Minibinder design against a cyanobacterial response regulatory domain

The binder covers a mostly helical surface of a response regulatory domain-containing protein from Cyanobacteriota. Aromatic and aliphatic side chains lie there among charged ones, next to a short loop. The binder, a 73-residue miniprotein, lays two helices against this surface.

Target sequence: MIDKLLSSNRETQAKFGAVSPTGSSRKRILIVEDNSLNRLMLEDYLGFCGYQVLSLPTADKFFEEIARFQPDLILLDLKLPGIDGYTLLEQLKAKPNLQHIPVIIVSAFAFRMDRQRAFNLGACRYFIKPVDLTELKTAIYDQLSHELKD

Starting binder sequence: MEETEEELEEEVEFSLRFLKMVAKRFERIRRRFRRLDPEVRRQIDQYIEWVKEQLLRAMARLEKKKKKKKKKQ

A model of the two together, with the target as the first chain:
């Protein structure tokens, strides 16, 4: 019920947020997060920041939705139902047409080995839950600003 | 890179606006639906508390910056 009530508002925001005032399209962020409350907060916050946002509760349609949504950046939880997030990151970075998309990891795993493995597989940033939204916003902006220089 | 006091003030204001937007959305839901399932009500409260914590973190960063400035004067 709560997701349906909030989904109505998100659909309205997504419709009106497709075009940037500067003439470039709004940046698109794909979120993969299985916890419904965390997913809702991230989607609301990043929508409020001005991004076009699509969120997925599982990896089931991950590559299908990338093709449809064309994200400029991905937020990826490492612990997902049915698949290891490291495996998903590796699969993404193995695809020549998708390997350019920056991936920020958001994870409950705090060990140095988990961070190093994510970076070795091509993640650009790593956040430990609970996420500081201000720091996440800054990191996303920085990554998308580097993309603009190309 | 060290954020300026002005940048931290802007982040506090941004976080406050986000909290107000979230609170306003759920106030409209509570008025439209006279009785909510207790579990839905609990989830709304948890979400609002999480957003409040983000505001408190932004305020703490600003206060810490102000204390450093006073010590150097």
């Amino acid at each position: 019920m709560i997701d349906k009530l909030l989904s109505s508002n998100r659909e309205t925001q997504a419709k009106f947020g497709a075009v940037s005032p500067t003439g470039s399209s709004r940046k698109r962020i794909l979120i993969v997060e299985d916890n419904s409350l965390n997913r809702l907060m991230l989607e609301d916050y990043l929508g409020f920041c001005g991004y076009q946002v699509l969120s997925l509760p599982t990896a089931d349609k991950f590559f299908e939705e990338i093709a449809r949504f064309q994200p400029d950046l991905i937020l990826l939880d490492l612990k997902l139902p049915g698949i290891d997030g490291y495996t998903l990151l590796e699969q993404l970075k193995a695809k020549p047409n998708l390997q350019h998309i920056p991936v920020i990891i958001v994870s409950a795993f705090a060990f140095r080995m988990d961070r190093q493995r994510a970076f070795n597989l091509g993640a650009c940033r790593y956040f430990i839950k609970p996420v500081d939204l201000t720091e996440l916003k800054t990191a996303i902006y920085d990554q998308l600003s580097h993309e603009l220089k190309d | 890179m060290e954020e300026t006091e002005e940048e931290l003030e802007e982040e506090v204001e941004f976080s406050l606006r986000f909290l107000k937007m979230v609170a306003k959305r759920f106030e409209r839901i509570r008025r439209r639906f006279r009785r909510l399932d207790p579990e839905v009500r609990r989830q709304i409260d948890q979400y609002i508390e999480w957003v409040k914590e983000q505001l408190l973190r932004a305020m703490a960063r600003l206060e810490k910056k102000k204390k450093k400035k006073k010590k150097k004067q």

All structures and binding effects described here are computed, not measured. Each trial mutates the best design so far, called the parent, and is compared with it.

Trial 1 changes glutamate 11 to arginine in the binder's first helix, and predicted affinity decreases. Glu11 forms a salt bridge with target Lys137 and a hydrogen bond with target Thr134. Arginine still rests against Thr134 and bonds to target Thr138 instead, while binder Arg61 loses its salt bridge to target Asp132. Placing a positive charge near Lys137 is a plausible cost. The parent stays.

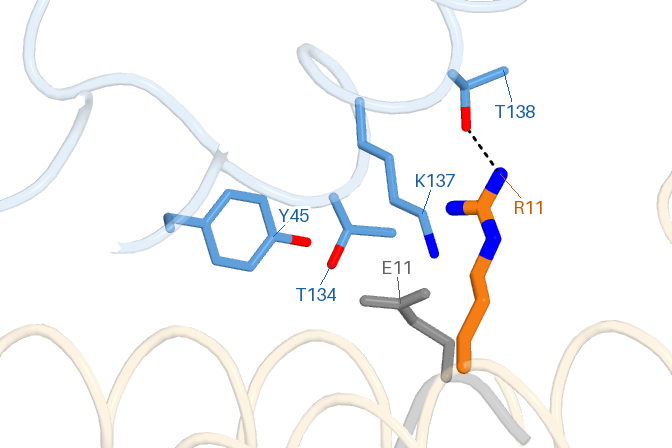
Glutamate 11 to arginine near target Tyr45, Thr134, Lys137 and Thr138, with the old side chain gray, the new one orange and target residues blue. Only one of the repeated predictions is pictured each time, with dashes for its possible hydrogen bonds; only those that persist from model to model count as bonds in the text.

In trial 2, arginine 61 to serine, in the second helix, yields a binder predicted to grip the target less firmly. Arg61 pairs with target Asp132 and both touches and hydrogen bonds to target Thr134. Serine, short and neutral, makes no lasting contact. Binder Arg57 also lets go of Asp132, and binder Glu11 loses its bond to Thr134. The mutation is dropped.

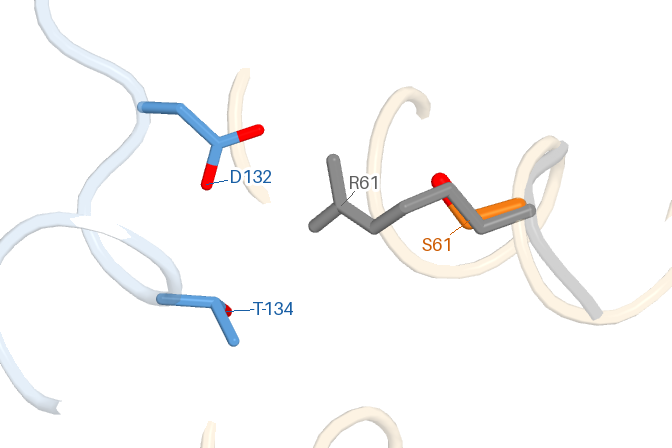
Arginine 61 to serine, with target Asp132 and Thr134.

Trial 3 combines phenylalanine 18 to serine, in the first helix, with glutamine 43 to phenylalanine, in the second, and expected binding is greatly diminished. In the parent, Phe18 lies against target Asp44, Tyr45 and Phe48, while Gln43 only grazes target Ile2 and Leu37. The variant cannot be placed reliably on the target. Removing a well-packed ring is a likely cause, but this trial cannot separate the two mutations. Neither is kept.

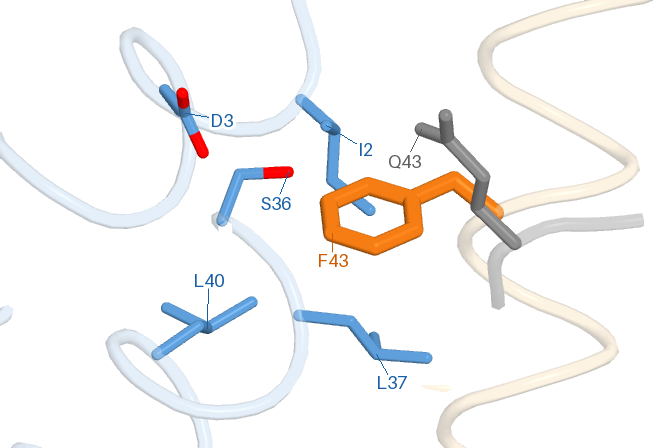
Glutamine 43 to phenylalanine, laid onto the parent's pose, with target Ile2, Asp3, Ser36, Leu37 and Leu40.

Trial 4 takes arginine 61 to tyrosine, and the predicted outcome is a large loss of affinity. The parent's contacts with target Asp132 and Thr134 give way to an uncertain binding position. Tyrosine is long and can donate a hydrogen bond, but it is stiffer and uncharged, which suggests that size alone does not serve here. Arg61 stays.

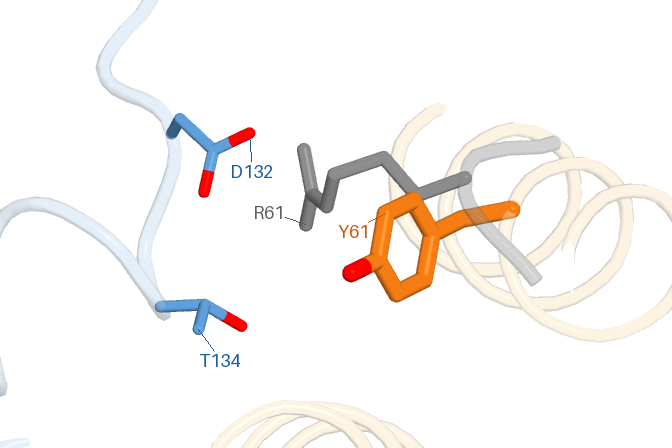
Arginine 61 to tyrosine, with target Asp132 and Thr134.

Following phenylalanine 18 to histidine in trial 5, predicted affinity decreases sharply. Histidine still meets target Tyr45 and Phe48 but no longer lies against target Asp44. Its ring is smaller and more polar, and probably gains less from burial against these aromatic side chains. The parent is retained.

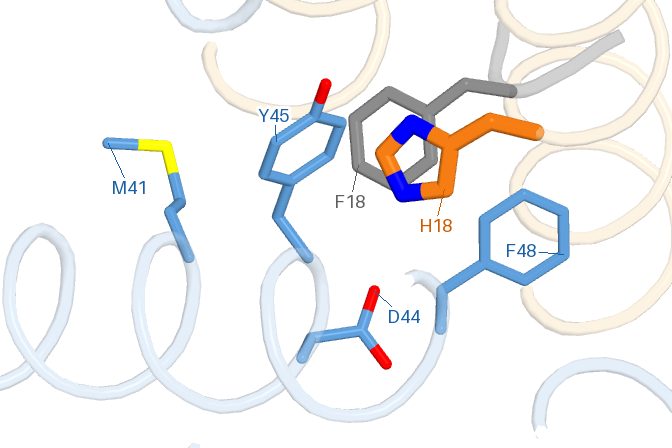
Phenylalanine 18 to histidine, with target Met41, Asp44, Tyr45 and Phe48.

In trial 6, arginine 61 to lysine yields a binder modelled to grip about as firmly as the parent. Lysine keeps the salt bridge to target Asp132, although it gives up the contacts with target Thr134, and binder Glu11 loses its hydrogen bond there too. Set beside serine and tyrosine, this points to positive charge as the main requirement at position 61. With no gain, the parent stands.

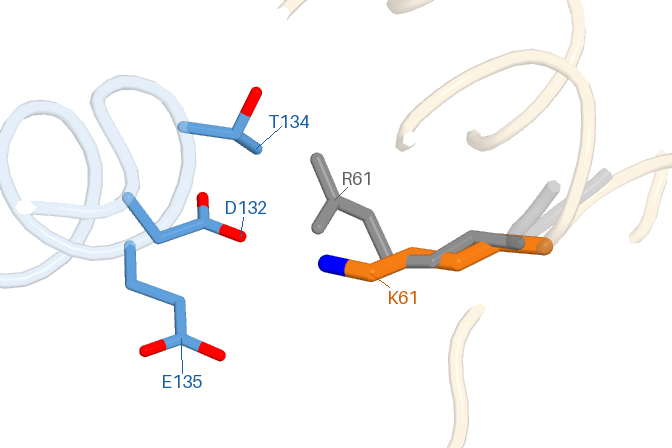
Arginine 61 to lysine, with target Asp132, Thr134 and Glu135.

Given phenylalanine 14 to aspartate and arginine 57 to valine in trial 7, expected binding is much diminished. Phe14, in the first helix, nestles among target Tyr45, Phe48, Cys49 and Lys137, and Arg57, in the second, pairs with target Asp132. No dependable arrangement of the complex emerges for the variant. One mutation puts a charge into a largely nonpolar site and the other removes a salt bridge, so either could be responsible. Both are discarded.

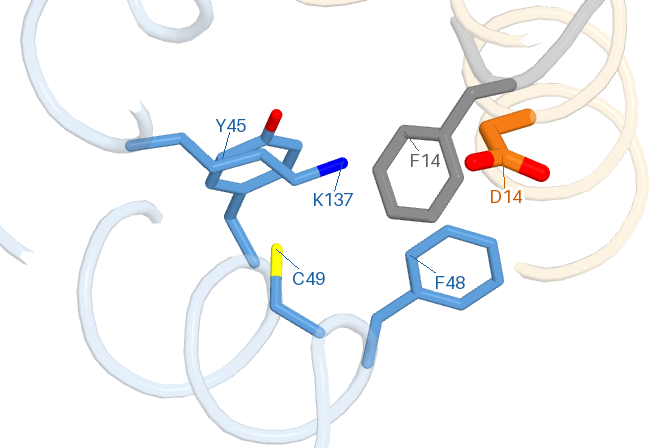
Phenylalanine 14 to aspartate, with target Tyr45, Phe48, Cys49 and Lys137.

Trial 8 changes arginine 25 to glutamine in the first helix, with a large predicted loss of affinity. Arg25 forms a salt bridge with target Asp44 and leans on target Leu6, whereas glutamine only meets target Asn9. The likely lesson is that Asp44 favors a long, positive partner here. Arg25 stays.

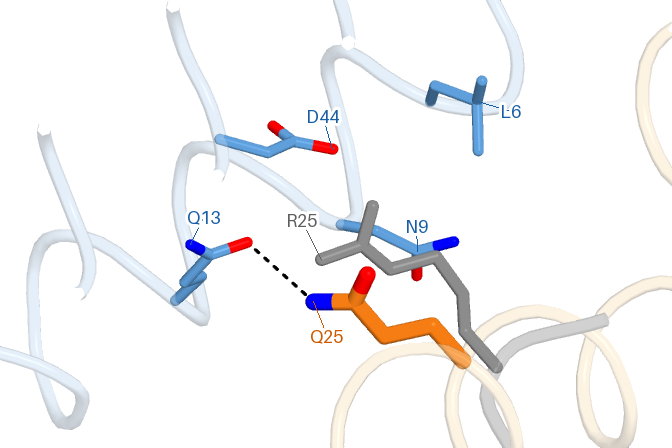
Arginine 25 to glutamine, with target Leu6, Asn9, Gln13 and Asp44.

Following glutamate 3 to lysine and valine 22 to isoleucine in trial 9, predicted affinity increases. Neither original residue holds a steady contact. Lys3, in the loop at the binder's start, now brushes target Thr134 and Thr138, and Ile22, in the first helix, reaches target Asp44. Isoleucine's extra carbon may fill a gap, but the credit cannot be divided. Binder Glu11 loses its hydrogen bond to Thr134 and its salt bridge to target Lys137, so these appear dispensable. This double mutant becomes the parent.

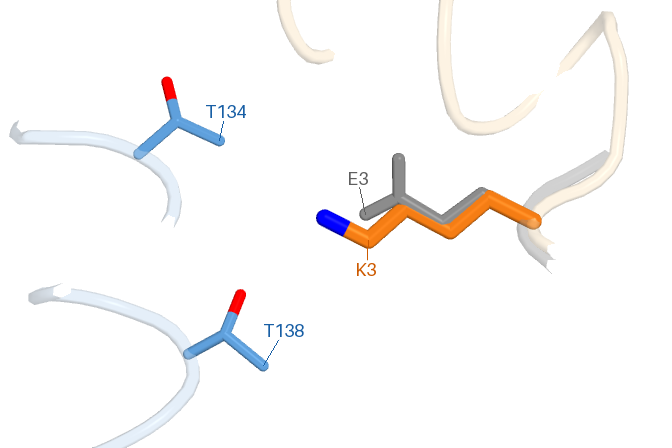
Glutamate 3 to lysine, with target Thr134 and Thr138.

In trial 10, phenylalanine 18 to isoleucine yields a binder predicted to grip far less firmly. Where the ring sat against target Asp44, Tyr45 and Phe48, there is now no trustworthy picture of the interface. Isoleucine is nonpolar but branched, while histidine is flat but polar, so the site seems to need a side chain that is both flat and nonpolar. Phe18 is kept.

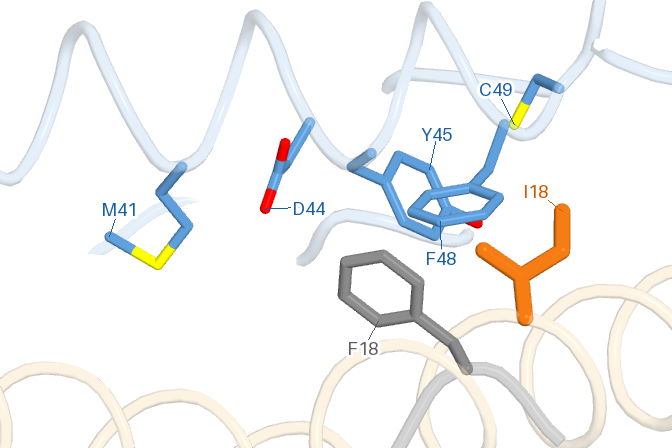
Phenylalanine 18 to isoleucine, with target Met41, Asp44, Tyr45, Phe48 and Cys49.

Given arginine 17 to lysine in the first helix in trial 11, expected binding is essentially unaltered. Both side chains lie against target Phe48, which suggests that a long stem is enough, whichever basic group ends it. Binder Trp50 leaves target Asn38 and binder Arg61 packs less against target Thr134, at no evident cost. The parent stands.

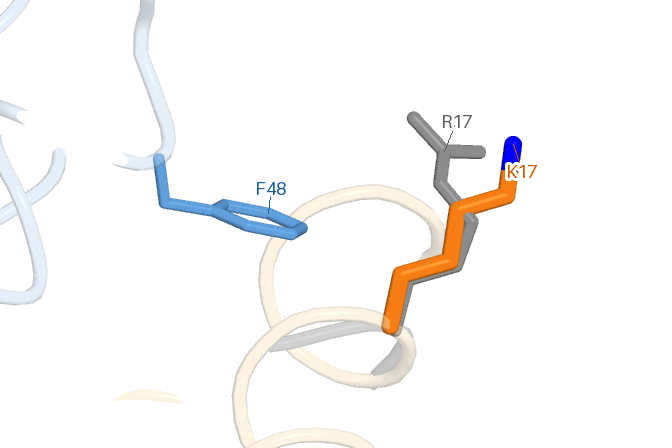
Arginine 17 to lysine, with target Phe48.

Trial 12 takes isoleucine 44 to glutamine in the binder's second helix, for a predicted gain of affinity. Ile44 scarcely reaches target Ile2, and glutamine has no stable partner on the target. The pose shifts, however: binder Leu19 and Lys20 meet target Leu6, and Lys20 also meets target Asn9, while binder Phe33, Val40 and Trp50 leave target Leu5, Met1 and Asn38, respectively. The effect appears indirect, and the contacts do not establish its cause. This variant becomes the parent.

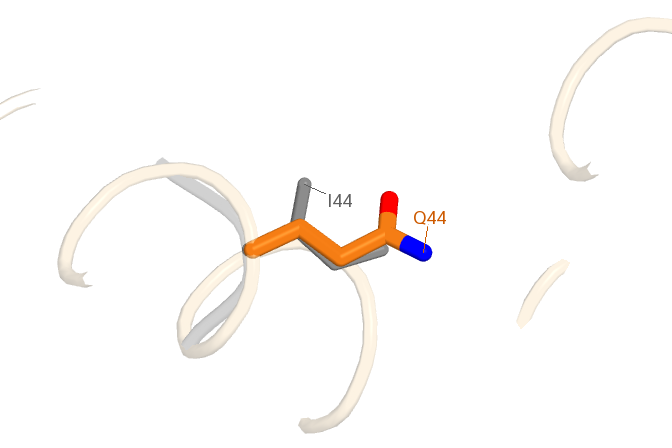
Isoleucine 44 to glutamine, with the old binder laid onto the new pose and no target residue near enough to draw.

Following glutamate 13 to aspartate in the first helix in trial 13, predicted affinity is roughly maintained. Neither residue engages the target consistently, so shortening the side chain while keeping its charge probably matters little. The parent is unchanged.

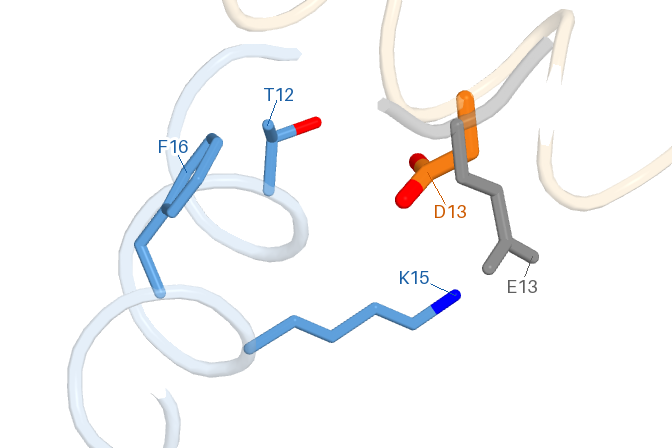
Glutamate 13 to aspartate, with target Thr12, Lys15 and Phe16.

In trial 14, leucine 55 to glutamate, in the second helix, yields a binder expected to grip about as firmly. Leu55 touches target Ile2, and glutamate gives up this contact. The pose shifts again, with binder Val40 meeting target Ile2 and Leu5, and binder Gln43 meeting target Leu6, while the contacts that binder Leu19 and Lys20 gained in trial 12 vanish. Contacts with the target's N-terminal stretch thus seem interchangeable. The mutation is not adopted.

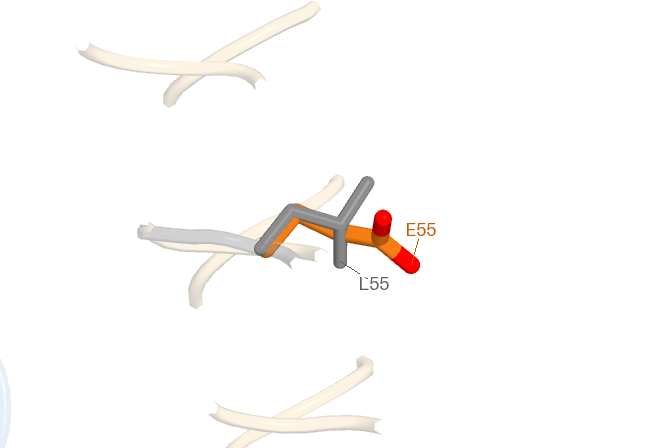
Leucine 55 to glutamate, with the old binder laid onto the new pose and no target residue within drawing range.

Given methionine 59 to phenylalanine in the second helix in trial 15, expected binding is about the same. Met59 rests on target Met1, but phenylalanine finds no steady partner. Binder Lys52 also loses a salt bridge to target Asp3, and binder Lys20 leaves target Asn9. Again the target's N-terminus appears to contribute little. The parent stays.

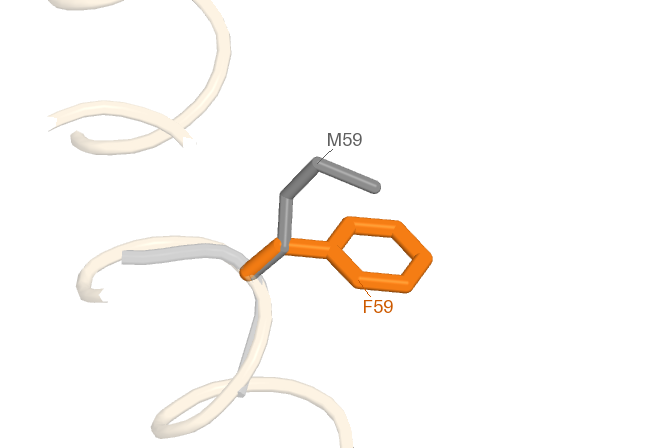
Methionine 59 to phenylalanine, with the old binder laid onto the new pose and no target residue close enough to show.

Trial 16 changes phenylalanine 14 to alanine, and the predicted outcome is a large loss of affinity. The ring fits among target Tyr45, Phe48, Cys49 and Lys137, whereas alanine just skims Phe48. A new hydrogen bond from binder Lys3 to target Thr138 does not compensate, and some N-terminal contacts on the target also go. This single mutation supports the inference, left open in trial 7, that position 14 needs nonpolar bulk. Phe14 stays.

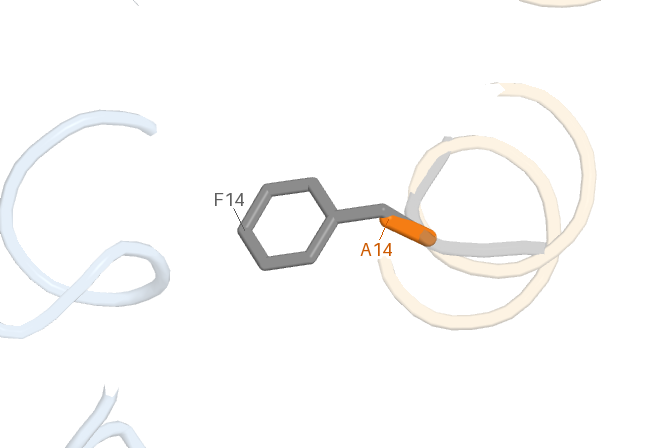
Phenylalanine 14 to alanine, with the old binder laid onto the new pose and no target residue near enough to draw.

Following tyrosine 47 to phenylalanine in the second helix in trial 17, predicted affinity decreases greatly. Both rings lie against target Leu37, Leu40, Met41 and Asp44, but only tyrosine has a hydroxyl to hydrogen bond with Asp44. Binder Lys20 also leaves target Leu6 and Asn9, as it did without penalty in trial 14, so the missing hydrogen bond is the likelier cause. Tyr47 is kept.

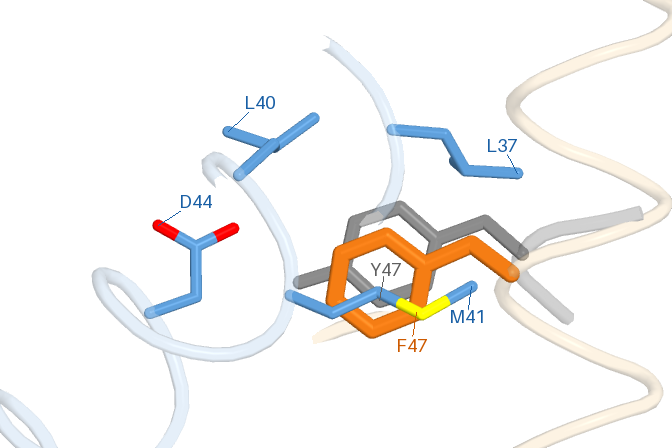
Tyrosine 47 to phenylalanine, with target Leu37, Leu40, Met41 and Asp44.

In trial 18, tryptophan 50 to methionine, in the second helix, yields a binder predicted to grip more firmly. Trp50 contacts target Met41 and Leu133, while methionine contacts Met41 and target Leu37. Binder Tyr47 packs less against target Asp44 but gains a hydrogen bond to the backbone of target Leu40. Binder Arg57 trades its salt bridge with target Asp132 for a bond to the backbone of target Pro130. A slimmer, flexible side chain may let the helix settle more closely. The mutation is carried forward.

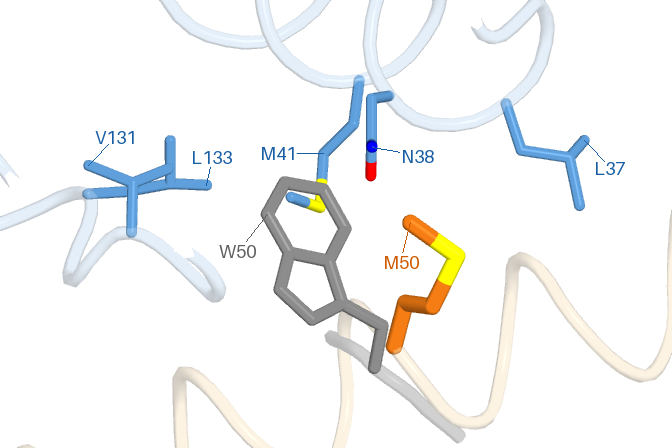
Tryptophan 50 to methionine, with target Leu37, Asn38, Met41, Val131 and Leu133.

The best design overall carries Lys3, Ile22, Gln44 and Met50. It is predicted to bind far better than the starting design, and its interface is modelled with confidence.

Final binder sequence: MEKTEEELEEEVEFSLRFLKMIAKRFERIRRRFRRLDPEVRRQQDQYIEMVKEQLLRAMARLEKKKKKKKKKQ

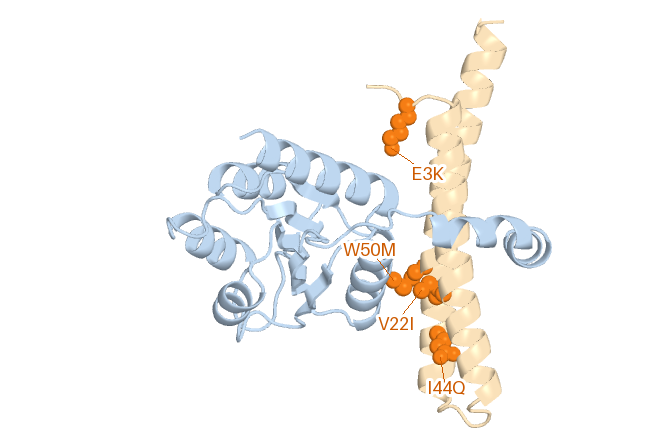
The final complex, with the target pale blue, the binder pale orange and side chains that differ from the start as orange spheres.

For this target, the predictions favor large, nonpolar rings at binder positions 14 and 18, set against target Tyr45 and Phe48. They favor arginine at 25 and tyrosine at 47, offering target Asp44 a salt bridge and a hydrogen bond. Position 61 suits a positive side chain, arginine or lysine, facing target Asp132, and position 50 does better with methionine than tryptophan beside target Leu37 and Met41. Binder Gln54 and Arg57 bond to the target backbone between Pro130 and Leu133, although neither is tested alone. Lys3, which finally pairs with target Glu135, and Ile22 are favored as a pair, and Gln44 seems to help indirectly.

The predictions argue against shrinking the rings at 14 and 18 or making them polar, removing the charge at 25 or 61, deleting the hydroxyl at 47, and placing arginine at 11 near target Lys137. They give little reason to pursue the shifting contacts with the target's N-terminus.